# Designing a minibinder against a cyanobacterial DUF4332 protein

The binder covers a largely helical surface of a DUF4332 domain-containing protein from Cyanophyceae. Leucines and a short serine-glycine turn lie near the middle, with lysines, arginines and glutamines around them.

Target sequence, possibly one domain of the protein: MAAINRHSYALRQLPGLSQEHWQLLHTAGLTTTDDLLKVARSPQQLQAIAAQLKLAPRYLQKWAALAELASLPSVGSDYCGLLLHSGVASVAQLAQQAPGRLHTQIRKLHTMTLRRSDLCPTPDQVVQWVREAKLVKGL

Starting binder, 88 residues: MSEEEEEEALEELFEELSDIYWLFAFNLLNTDDASEAEKVYKKFKKAFDKLERKAEKKGNEKALKLVRSYKEVKEEQFEDRKKDLRRR

This is the structural model for those sequences.
Amino acid sequence: MAAINRHSYALRQLPGLSQEHWQLLHTAGLTTTDDLLKVARSPQQLQAIAAQLKLAPRYLQKWAALAELASLPSVGSDYCGLLLHSGVASVAQLAQQAPGRLHTQIRKLHTMTLRRSDLCPTPDQVVQWVREAKLVKGL
Amino acid sequence: MSEEEEEEALEELFEELSDIYWLFAFNLLNTDDASEAEKVYKKFKKAFDKLERKAEKKGNEKALKLVRSYKEVKEEQFEDRKKDLRRR
């Protein structure tokens, strides 16, 4: 029986995470996406780390959402940012998407910014993203 | 405005819109019923409307189209969330 092997990345591989920010996370012992996800399972722990690092909690929430999405092999660090910026904030949410509608939404939002056109996914890639998300959620 | 300045302004707007939209999606996902979902929707609608008025004032057609695209997607996501919550 095939299972989805979720991937862990070095935090510096996540889009939108500055060198300054990943160095701060490193001082708190957070070096991988798995480390960040463990912290994010507890809102209290996430808030404590944010306070320790003098960061607004929304930074950690955003990076945790990216880490969760990136853990899907077909999404990875390449597409987690695109998904987040298209309004997909979790694997659970991704699992509930209609792939055709999600692909249309991504194209609508991102083809207008010429800097993102080289990352536009194919419809088949979006189908695979949703399929992997469903497998993770047991759907 | 030079081409380089217009591209930089559009990229900055895109980053702002995507952050606002992500926060909307995140908050919407954490609602427990339609009443909470509507409160989230109304809060974020104000933010998108403000950005639309700014884009209209500047006469930037690319910026205006981008904001309106996000507003449309926001509406679709809100309707989808209401359907999900009604299945509970």

The binder's first helix lies along the target's Gln61, Lys62 and the stretch from Leu84 to Gly87, while its third helix faces the target from Arg101 to Thr113. All structures and outcomes here are computed predictions, and no binding has been measured. Each variant is built on, and compared with, the best design so far, called the reference.

1. K65W+E76K changes two residues on the binder's third helix: Lys65, which rests on the target's Met112, and Glu76, which forms a salt bridge with its Lys108. The variant is predicted to bind more weakly and is dropped. The model cannot place it reliably. Putting a positive charge beside Lys108 is a plausible cause, although the bulky tryptophan may contribute.

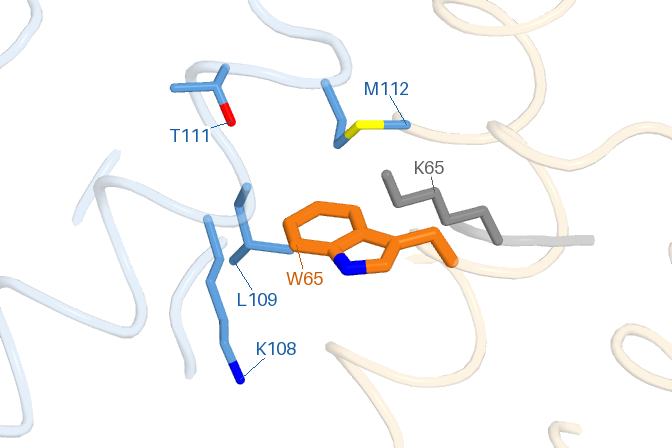
K65W near the target's Lys108 and Met112, with the old side chain gray, the new one orange and target residues blue. Dashes in these pictures mark polar contacts in a single prediction; the text follows the consensus of the predictions, so the two can differ.

2. F14M+Y21L replaces two aromatics on the first helix. Phe14 lies against the target's His110 and Thr113, and Tyr21 against its Ser86 and Gly87. The pair is predicted to be neutral, so the reference stays. Met14 finds no lasting partner, Leu21 only grazes the target, and the salt bridges to its Lys62 and Lys108 disappear. A new hydrogen bond from the binder's Ala25 backbone to the target's Gln93 may partly compensate.

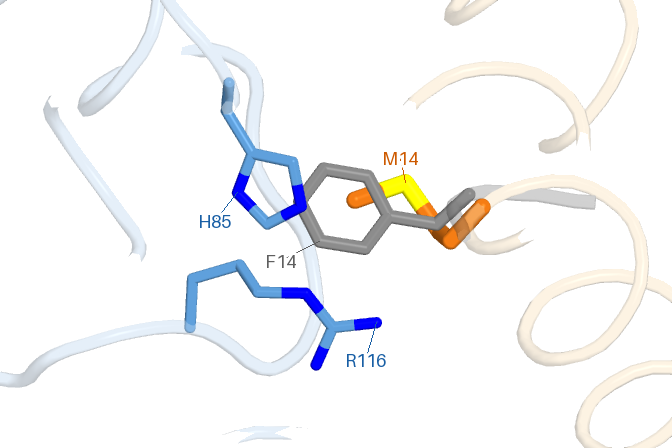
F14M near the target's His85 and Arg116, with the old binder laid onto the new pose.

3. D19Y+Y70W alters Asp19, the salt-bridge partner of the target's Lys62, and Tyr70, which lies on the target's Leu109 and hydrogen-bonds to its His85 backbone. This is expected to be a weaker binder and is discarded. No dependable binding mode emerges. Either the lost charge pair or crowding by the larger ring could be responsible.

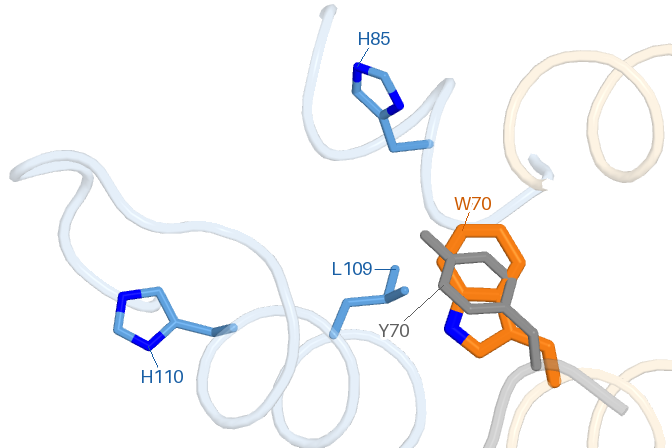
Y70W beside the target's His85, Leu109 and His110.

4. Y21L+S69N again replaces the tyrosine over the target's Ser86 and Gly87, together with Ser69, which touches its Lys108. Predicted binding is about the same, and neither mutation is kept. Leu21 settles on the target's His85, Asn69 stays against Lys108, and the binder's Glu76 gains a salt bridge to the target's Arg101. Leucine has now been tolerated twice, suggesting that position 21 can manage without a ring.

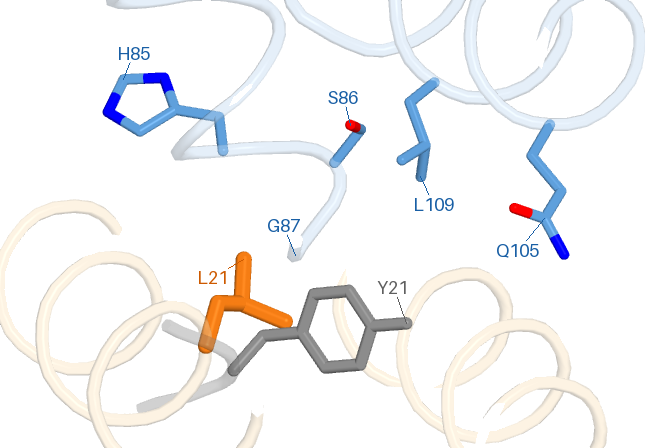
Y21L among the target's His85, Ser86, Gly87 and Leu109.

5. L10V+D84H concerns the edges of the interface, where Leu10 brushes the target's Met112 and the binder's Asp84 has no consistent partner. The change is predicted to be neutral and is not adopted. Val10 just reaches the target's Thr113, and the new histidine its Gln96. Such glancing contacts probably contribute little.

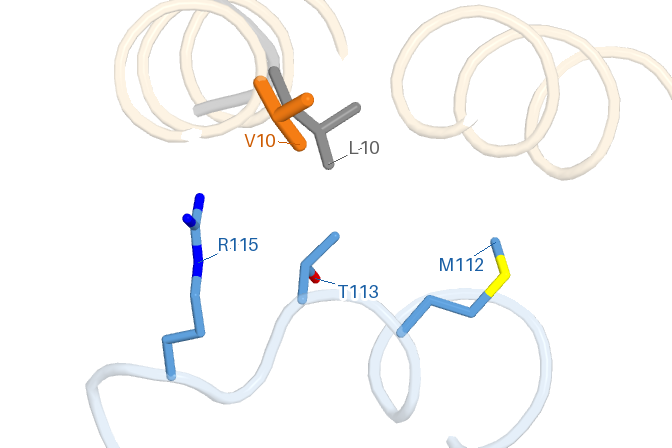
L10V near the target's Met112, Thr113 and Arg115.

6. E11A+W22F changes Glu11, which makes no regular contact, and Trp22, which nestles among the target's Gln61, Lys62 and Leu84. The variant is expected to bind about as well as the reference, which stands. Ala11 stays clear of the target. Phe22 keeps the tryptophan's partners and adds the target's Ala65 and Ala89, so a smaller aromatic seems able to fill this site.

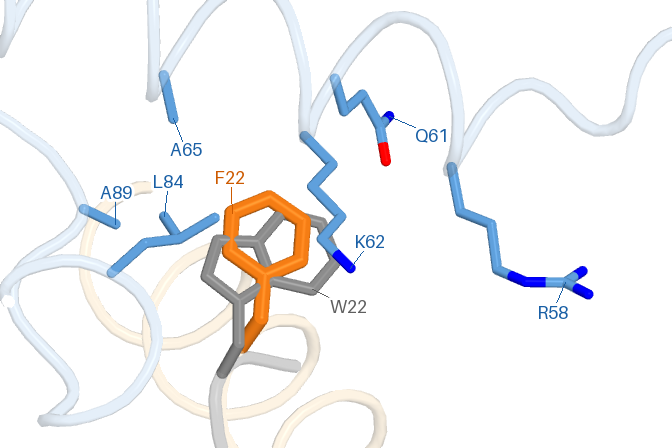
W22F among the target's Gln61, Lys62, Ala65, Leu84 and Ala89.

7. Y70W+E76S revisits Tyr70, in contact with the target's His85 and Leu109, and Glu76, paired with its Lys108. The combination is predicted to be deleterious and is set aside. Again the binder has no trustworthy placement. Both variants carrying Trp70 behave this way, which hints at limited room, but each also removes an acid from a salt bridge.

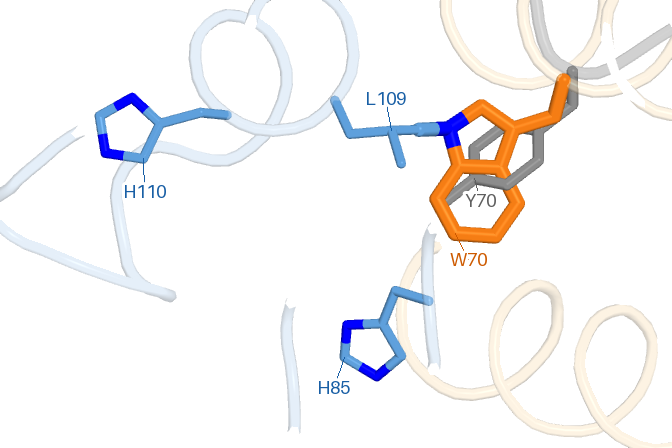
Y70W against the target's His85, Leu109 and His110.

8. F14W+F26Y enlarges Phe14, on the target's His110 and Thr113, and Phe26, on its Gln61. No real change in binding is predicted, and the reference is retained. Trp14 lies against the target's His85, Thr113 and Arg116, while Tyr26 keeps the Gln61 contact. Both sites appear to accept extra bulk without rewarding it.

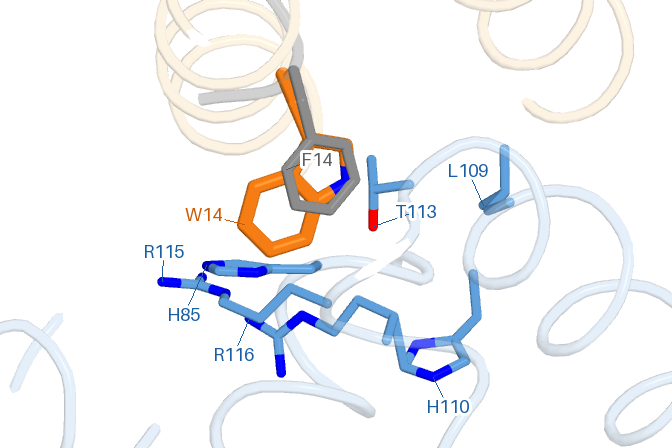
F14W near the target's His85, His110, Thr113 and Arg116.

9. E11K+Y70F reverses the charge of the unpartnered Glu11 and removes the Tyr70 hydroxyl, the likely donor to the target's His85 backbone. These mutations are predicted to be neutral and are left behind. Lys11 engages nothing, and Phe70 loses the hydrogen bond but still covers the target's Leu109. The ring's fit probably matters more than its hydroxyl.

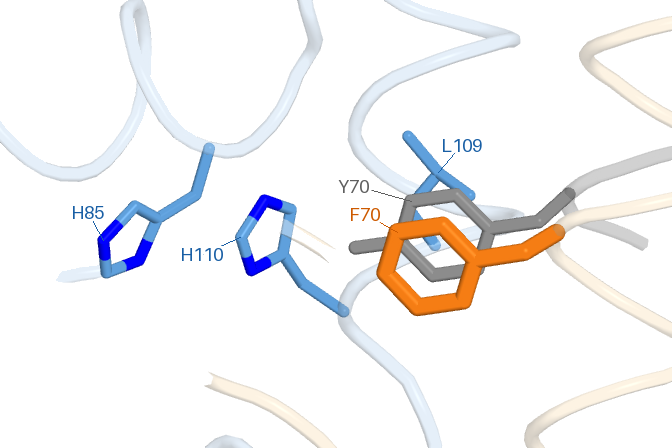
Y70F beside the target's His85, Leu109 and His110.

10. D19K+V73I changes Asp19, paired with the target's Lys62, and Val73, which sits against its Gln105 and Leu109. Weaker binding is predicted, so the starting design remains the reference. The docked position becomes uncertain. Lys19 would face a like charge, and both replacements of Asp19 have accompanied a predicted loss, though crowding by Ile73 cannot be excluded.

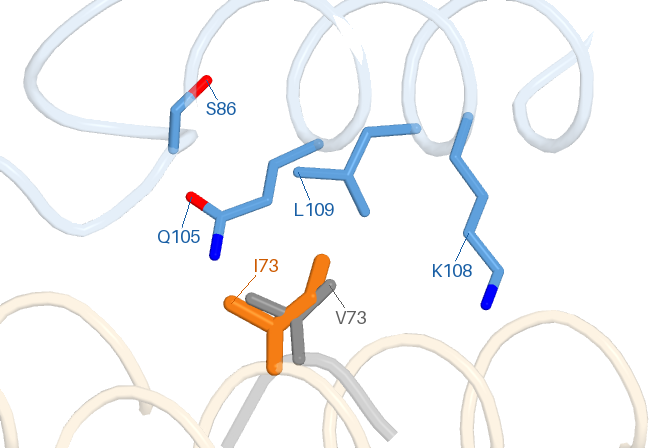
V73I among the target's Ser86, Gln105, Lys108 and Leu109.

11. L23E+L29W replaces Leu23, which has no stable contact, and Leu29, which skims the target's Ser90 and Gln93. The variant is expected to be a much stronger binder and becomes the reference. Trp29 lies across the target's Gln93 and Gln96, and Glu23 just reaches its Arg58. The binder's Gln77 also trades a hydrogen bond with the target's Gly87 backbone for one with its Gln97. A broad ring over the glutamines and an acid near arginine could both help, and their shares cannot be separated.

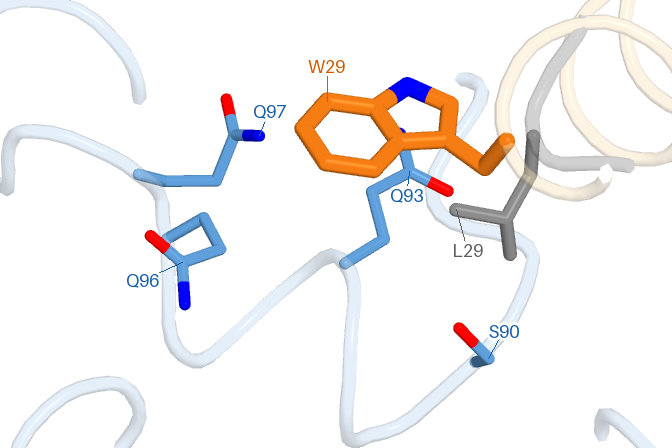
L29W near the target's Ser90, Gln93, Gln96 and Gln97.

12. A25G+S69M changes Ala25, which rests on the target's Gly87, and Ser69, now only lightly touching its Lys108, Leu109 and Met112. The pair is predicted to be strongly deleterious and is rejected. Gly25 makes only faint contacts, and Met69 leans on Lys108. The binder's Ser18 and Tyr70 also lose their interactions with the target's His85. Glycine may loosen the helix and leave a gap, or methionine may push the third helix out of position.

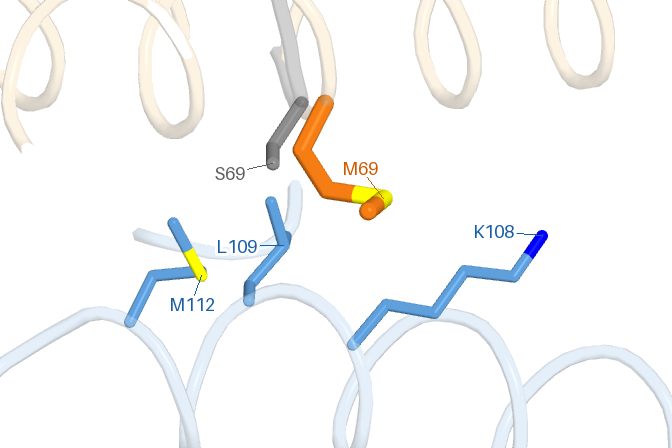
S69M beside the target's Lys108, Leu109 and Met112.

13. F26E+E76D replaces Phe26, on the target's Gln61, and shortens Glu76, which now engages its Arg101, Gln105 and Lys108. This variant is predicted to bind far more weakly and is not kept. Glu26 leaves Gln61 and scarcely reaches the target's Ala89. Asp76 retains only the Lys108 salt bridge, and the binder's Gln77 loses hydrogen bonds to the target's Gln97 and Gln105. Lost aromatic cover and shorter reach are both likely costs.

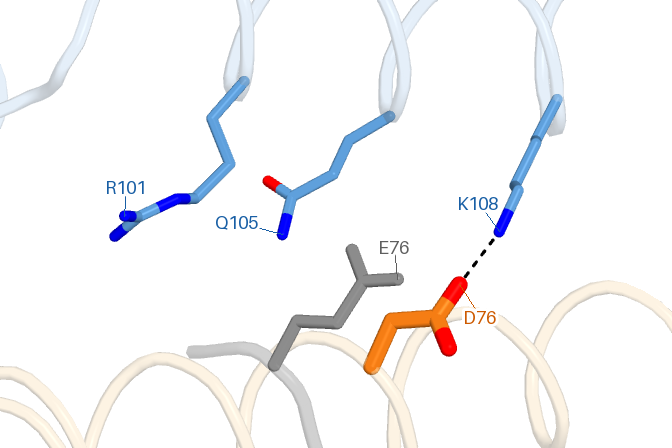
E76D facing the target's Arg101, Gln105 and Lys108.

14. E15Y+S18G alters Glu15, which has no regular partner, and Ser18, which presses on the target's His85. Tighter binding is predicted, and both mutations enter the reference. Tyr15 and Gly18 each touch His85 only lightly. Elsewhere, the binder's Trp22 reaches the target's Arg58, and its Gln77 hydrogen-bonds to the target's Ser86 backbone instead of Gln97. Removing the serine side chain may let the helix settle differently, but the contacts offer no clear explanation.

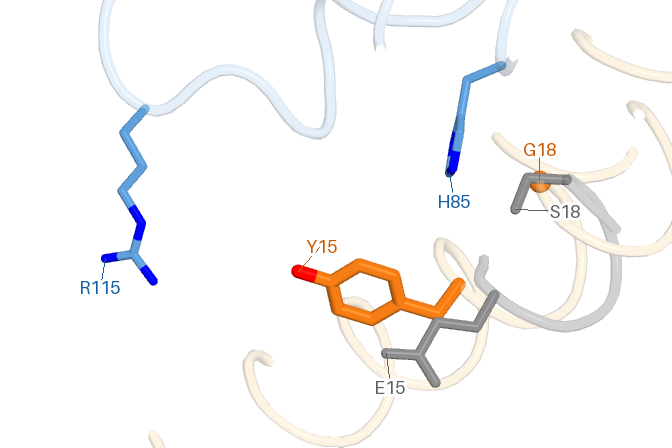
S18G and E15Y near the target's His85 and Arg115.

15. F14Q+S69N changes Phe14, now against the target's His85, His110 and Thr113, and Ser69, which grazes its Lys108 and Leu109. The pair is predicted to be beneficial and is carried forward. Gln14 hydrogen-bonds to His110, Thr113 and the Leu109 backbone, and Asn69 to the Lys108 backbone, although the binder's Glu76 loses its salt bridge to Lys108. Amides seem well suited to the polar groups at this end of the target's helix. Asn69 was part of a neutral pair in variant 4, so its value may depend on context.

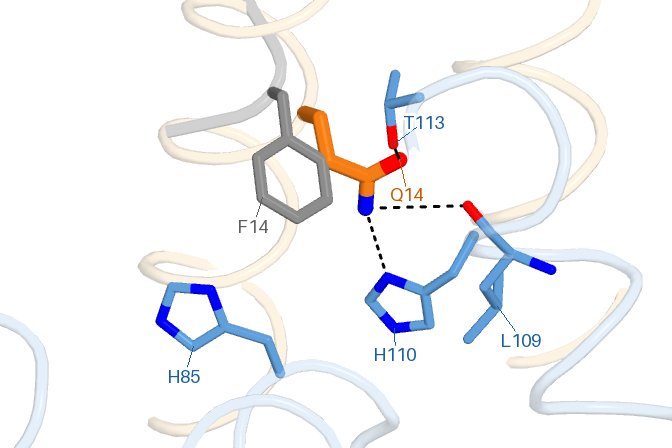
F14Q among the target's His85, Leu109, His110 and Thr113.

16. Q14A+W29K removes Gln14, hydrogen-bonded to the target's Leu109, His110 and Thr113, and Trp29, spread over its Gln93 and Gln96. The variant is expected to bind about equally well, and the reference holds. Ala14 keeps only a contact with Thr113, Lys29 moves onto the target's Ala89, and the binder's Asp19 gains a hydrogen bond to the target's His85. The contacts do not explain why so little changes, which cautions against crediting earlier gains to Gln14 or Trp29 alone.

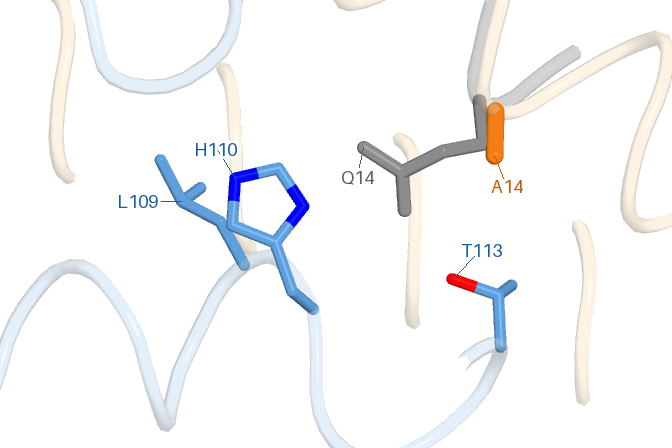
Q14A beside the target's Leu109, His110 and Thr113.

17. E7Q+Y21F neutralizes Glu7, which has no lasting contact, and takes the hydroxyl from Tyr21, lying on the target's Ser86, Gly87 and Leu109. The result is expected to be a stronger binder and takes over as the reference. Gln7 hydrogen-bonds to the target's Thr113 backbone, while Phe21 keeps the tyrosine's partners. The binder's Glu4 now pairs with the target's Arg115, and its Tyr15 hydrogen-bonds to the target's Lys62. Better anchoring of the start of the helix may help, as may burying a ring without a hydroxyl.

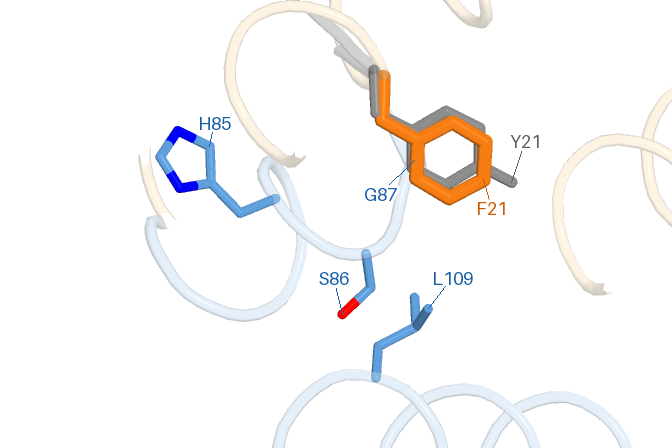
Y21F among the target's His85, Ser86, Gly87 and Leu109.

18. G18T+F21T puts threonine in place of Gly18, which brushes the target's Leu84 and His85, and Phe21, which covers its Ser86, Gly87 and Leu109. The variant is predicted to bind more weakly and is dropped. Both threonines meet His85, but position 21 loses Gly87 and Leu109. The binder's Tyr15 comes away from the target's Lys62 and His85, and its Glu23 loses a salt bridge to the target's Arg58. Threonine may be too bulky at 18, too small and polar at 21, or both.

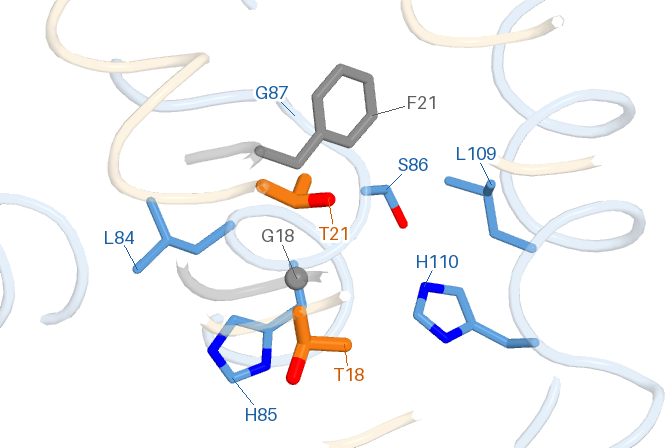
F21T and G18T near the target's Leu84, His85, Ser86, Gly87 and Leu109.

19. E4A+Q14N removes Glu4, paired with the target's Arg115, and shortens Gln14, hydrogen-bonded to its Leu109, His110 and Thr113. The mutations are predicted to be neutral and are not retained. Ala4 loses touch with the target, though the binder's Glu11 now lies against Arg115. Asn14 keeps the bonds to His110 and Thr113 but misses Leu109, and the binder's Gln7 and Tyr70 lose their bonds to the target's backbone. These interactions apparently have some slack.

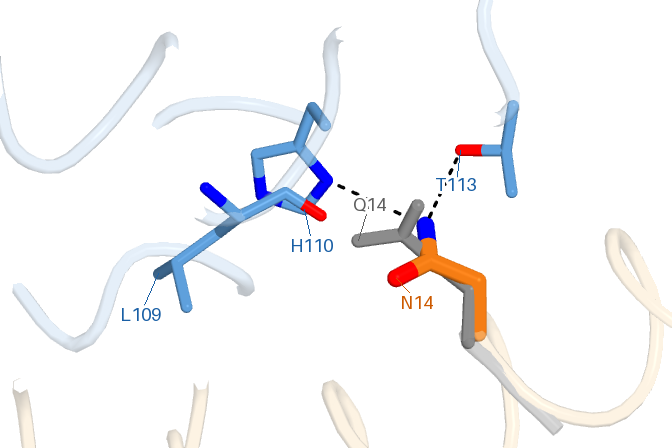
Q14N beside the target's Leu109, His110 and Thr113.

The best design overall is variant 17, which carries E7Q+F14Q+E15Y+S18G+Y21F+L23E+L29W+S69N. It is predicted to bind much more tightly than the starting design, with a confidently modelled interface.

Final sequence: MSEEEEQEALEELQYELGDIFWEFAFNLWNTDDASEAEKVYKKFKKAFDKLERKAEKKGNEKALKLVRNYKEVKEEQFEDRKKDLRRR

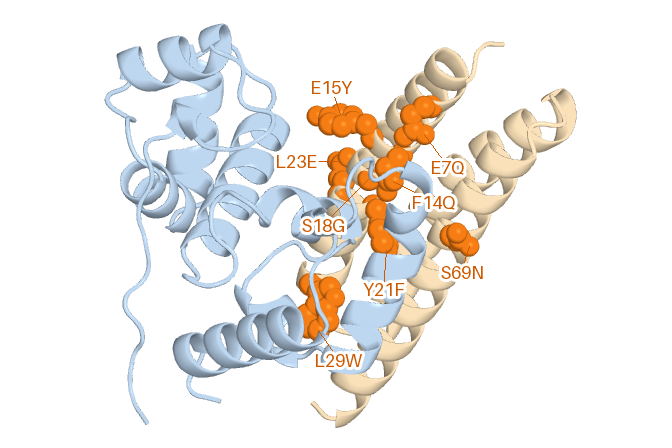
The final complex, with the target pale blue, the binder pale orange and side chains that differ from the start as orange spheres.

What does this target want from a binder? Because mutations came in pairs, each preference is an inference. At the center, the predictions favor close, mostly nonpolar packing over the target's Gln61, Leu84 to Gly87, and Leu109. This comes from binder aromatics at 22, 26 and 70, phenylalanine at 21, valine at 73, and small residues at 18 and 25, namely glycine and alanine.

Around the center, they favor acids facing the target's basic residues: Asp19 and Glu23 toward Lys62 and Arg58, and Glu72, Glu76 and Asp80 along the helix bearing Arg101, Gln105 and Lys108. Binder amides at 7, 14, 69 and 77 reach the target's backbone. Tyr15 and Trp29 each arrived with a predicted gain, although positions 14 and 29 tolerate quite different side chains.

The predictions argue against replacing Asp19 or Glu76, especially with lysine, and against tryptophan at 70. They also disfavor threonines at 18 and 21 together and, most strongly, the pairs A25G+S69M and F26E+E76D.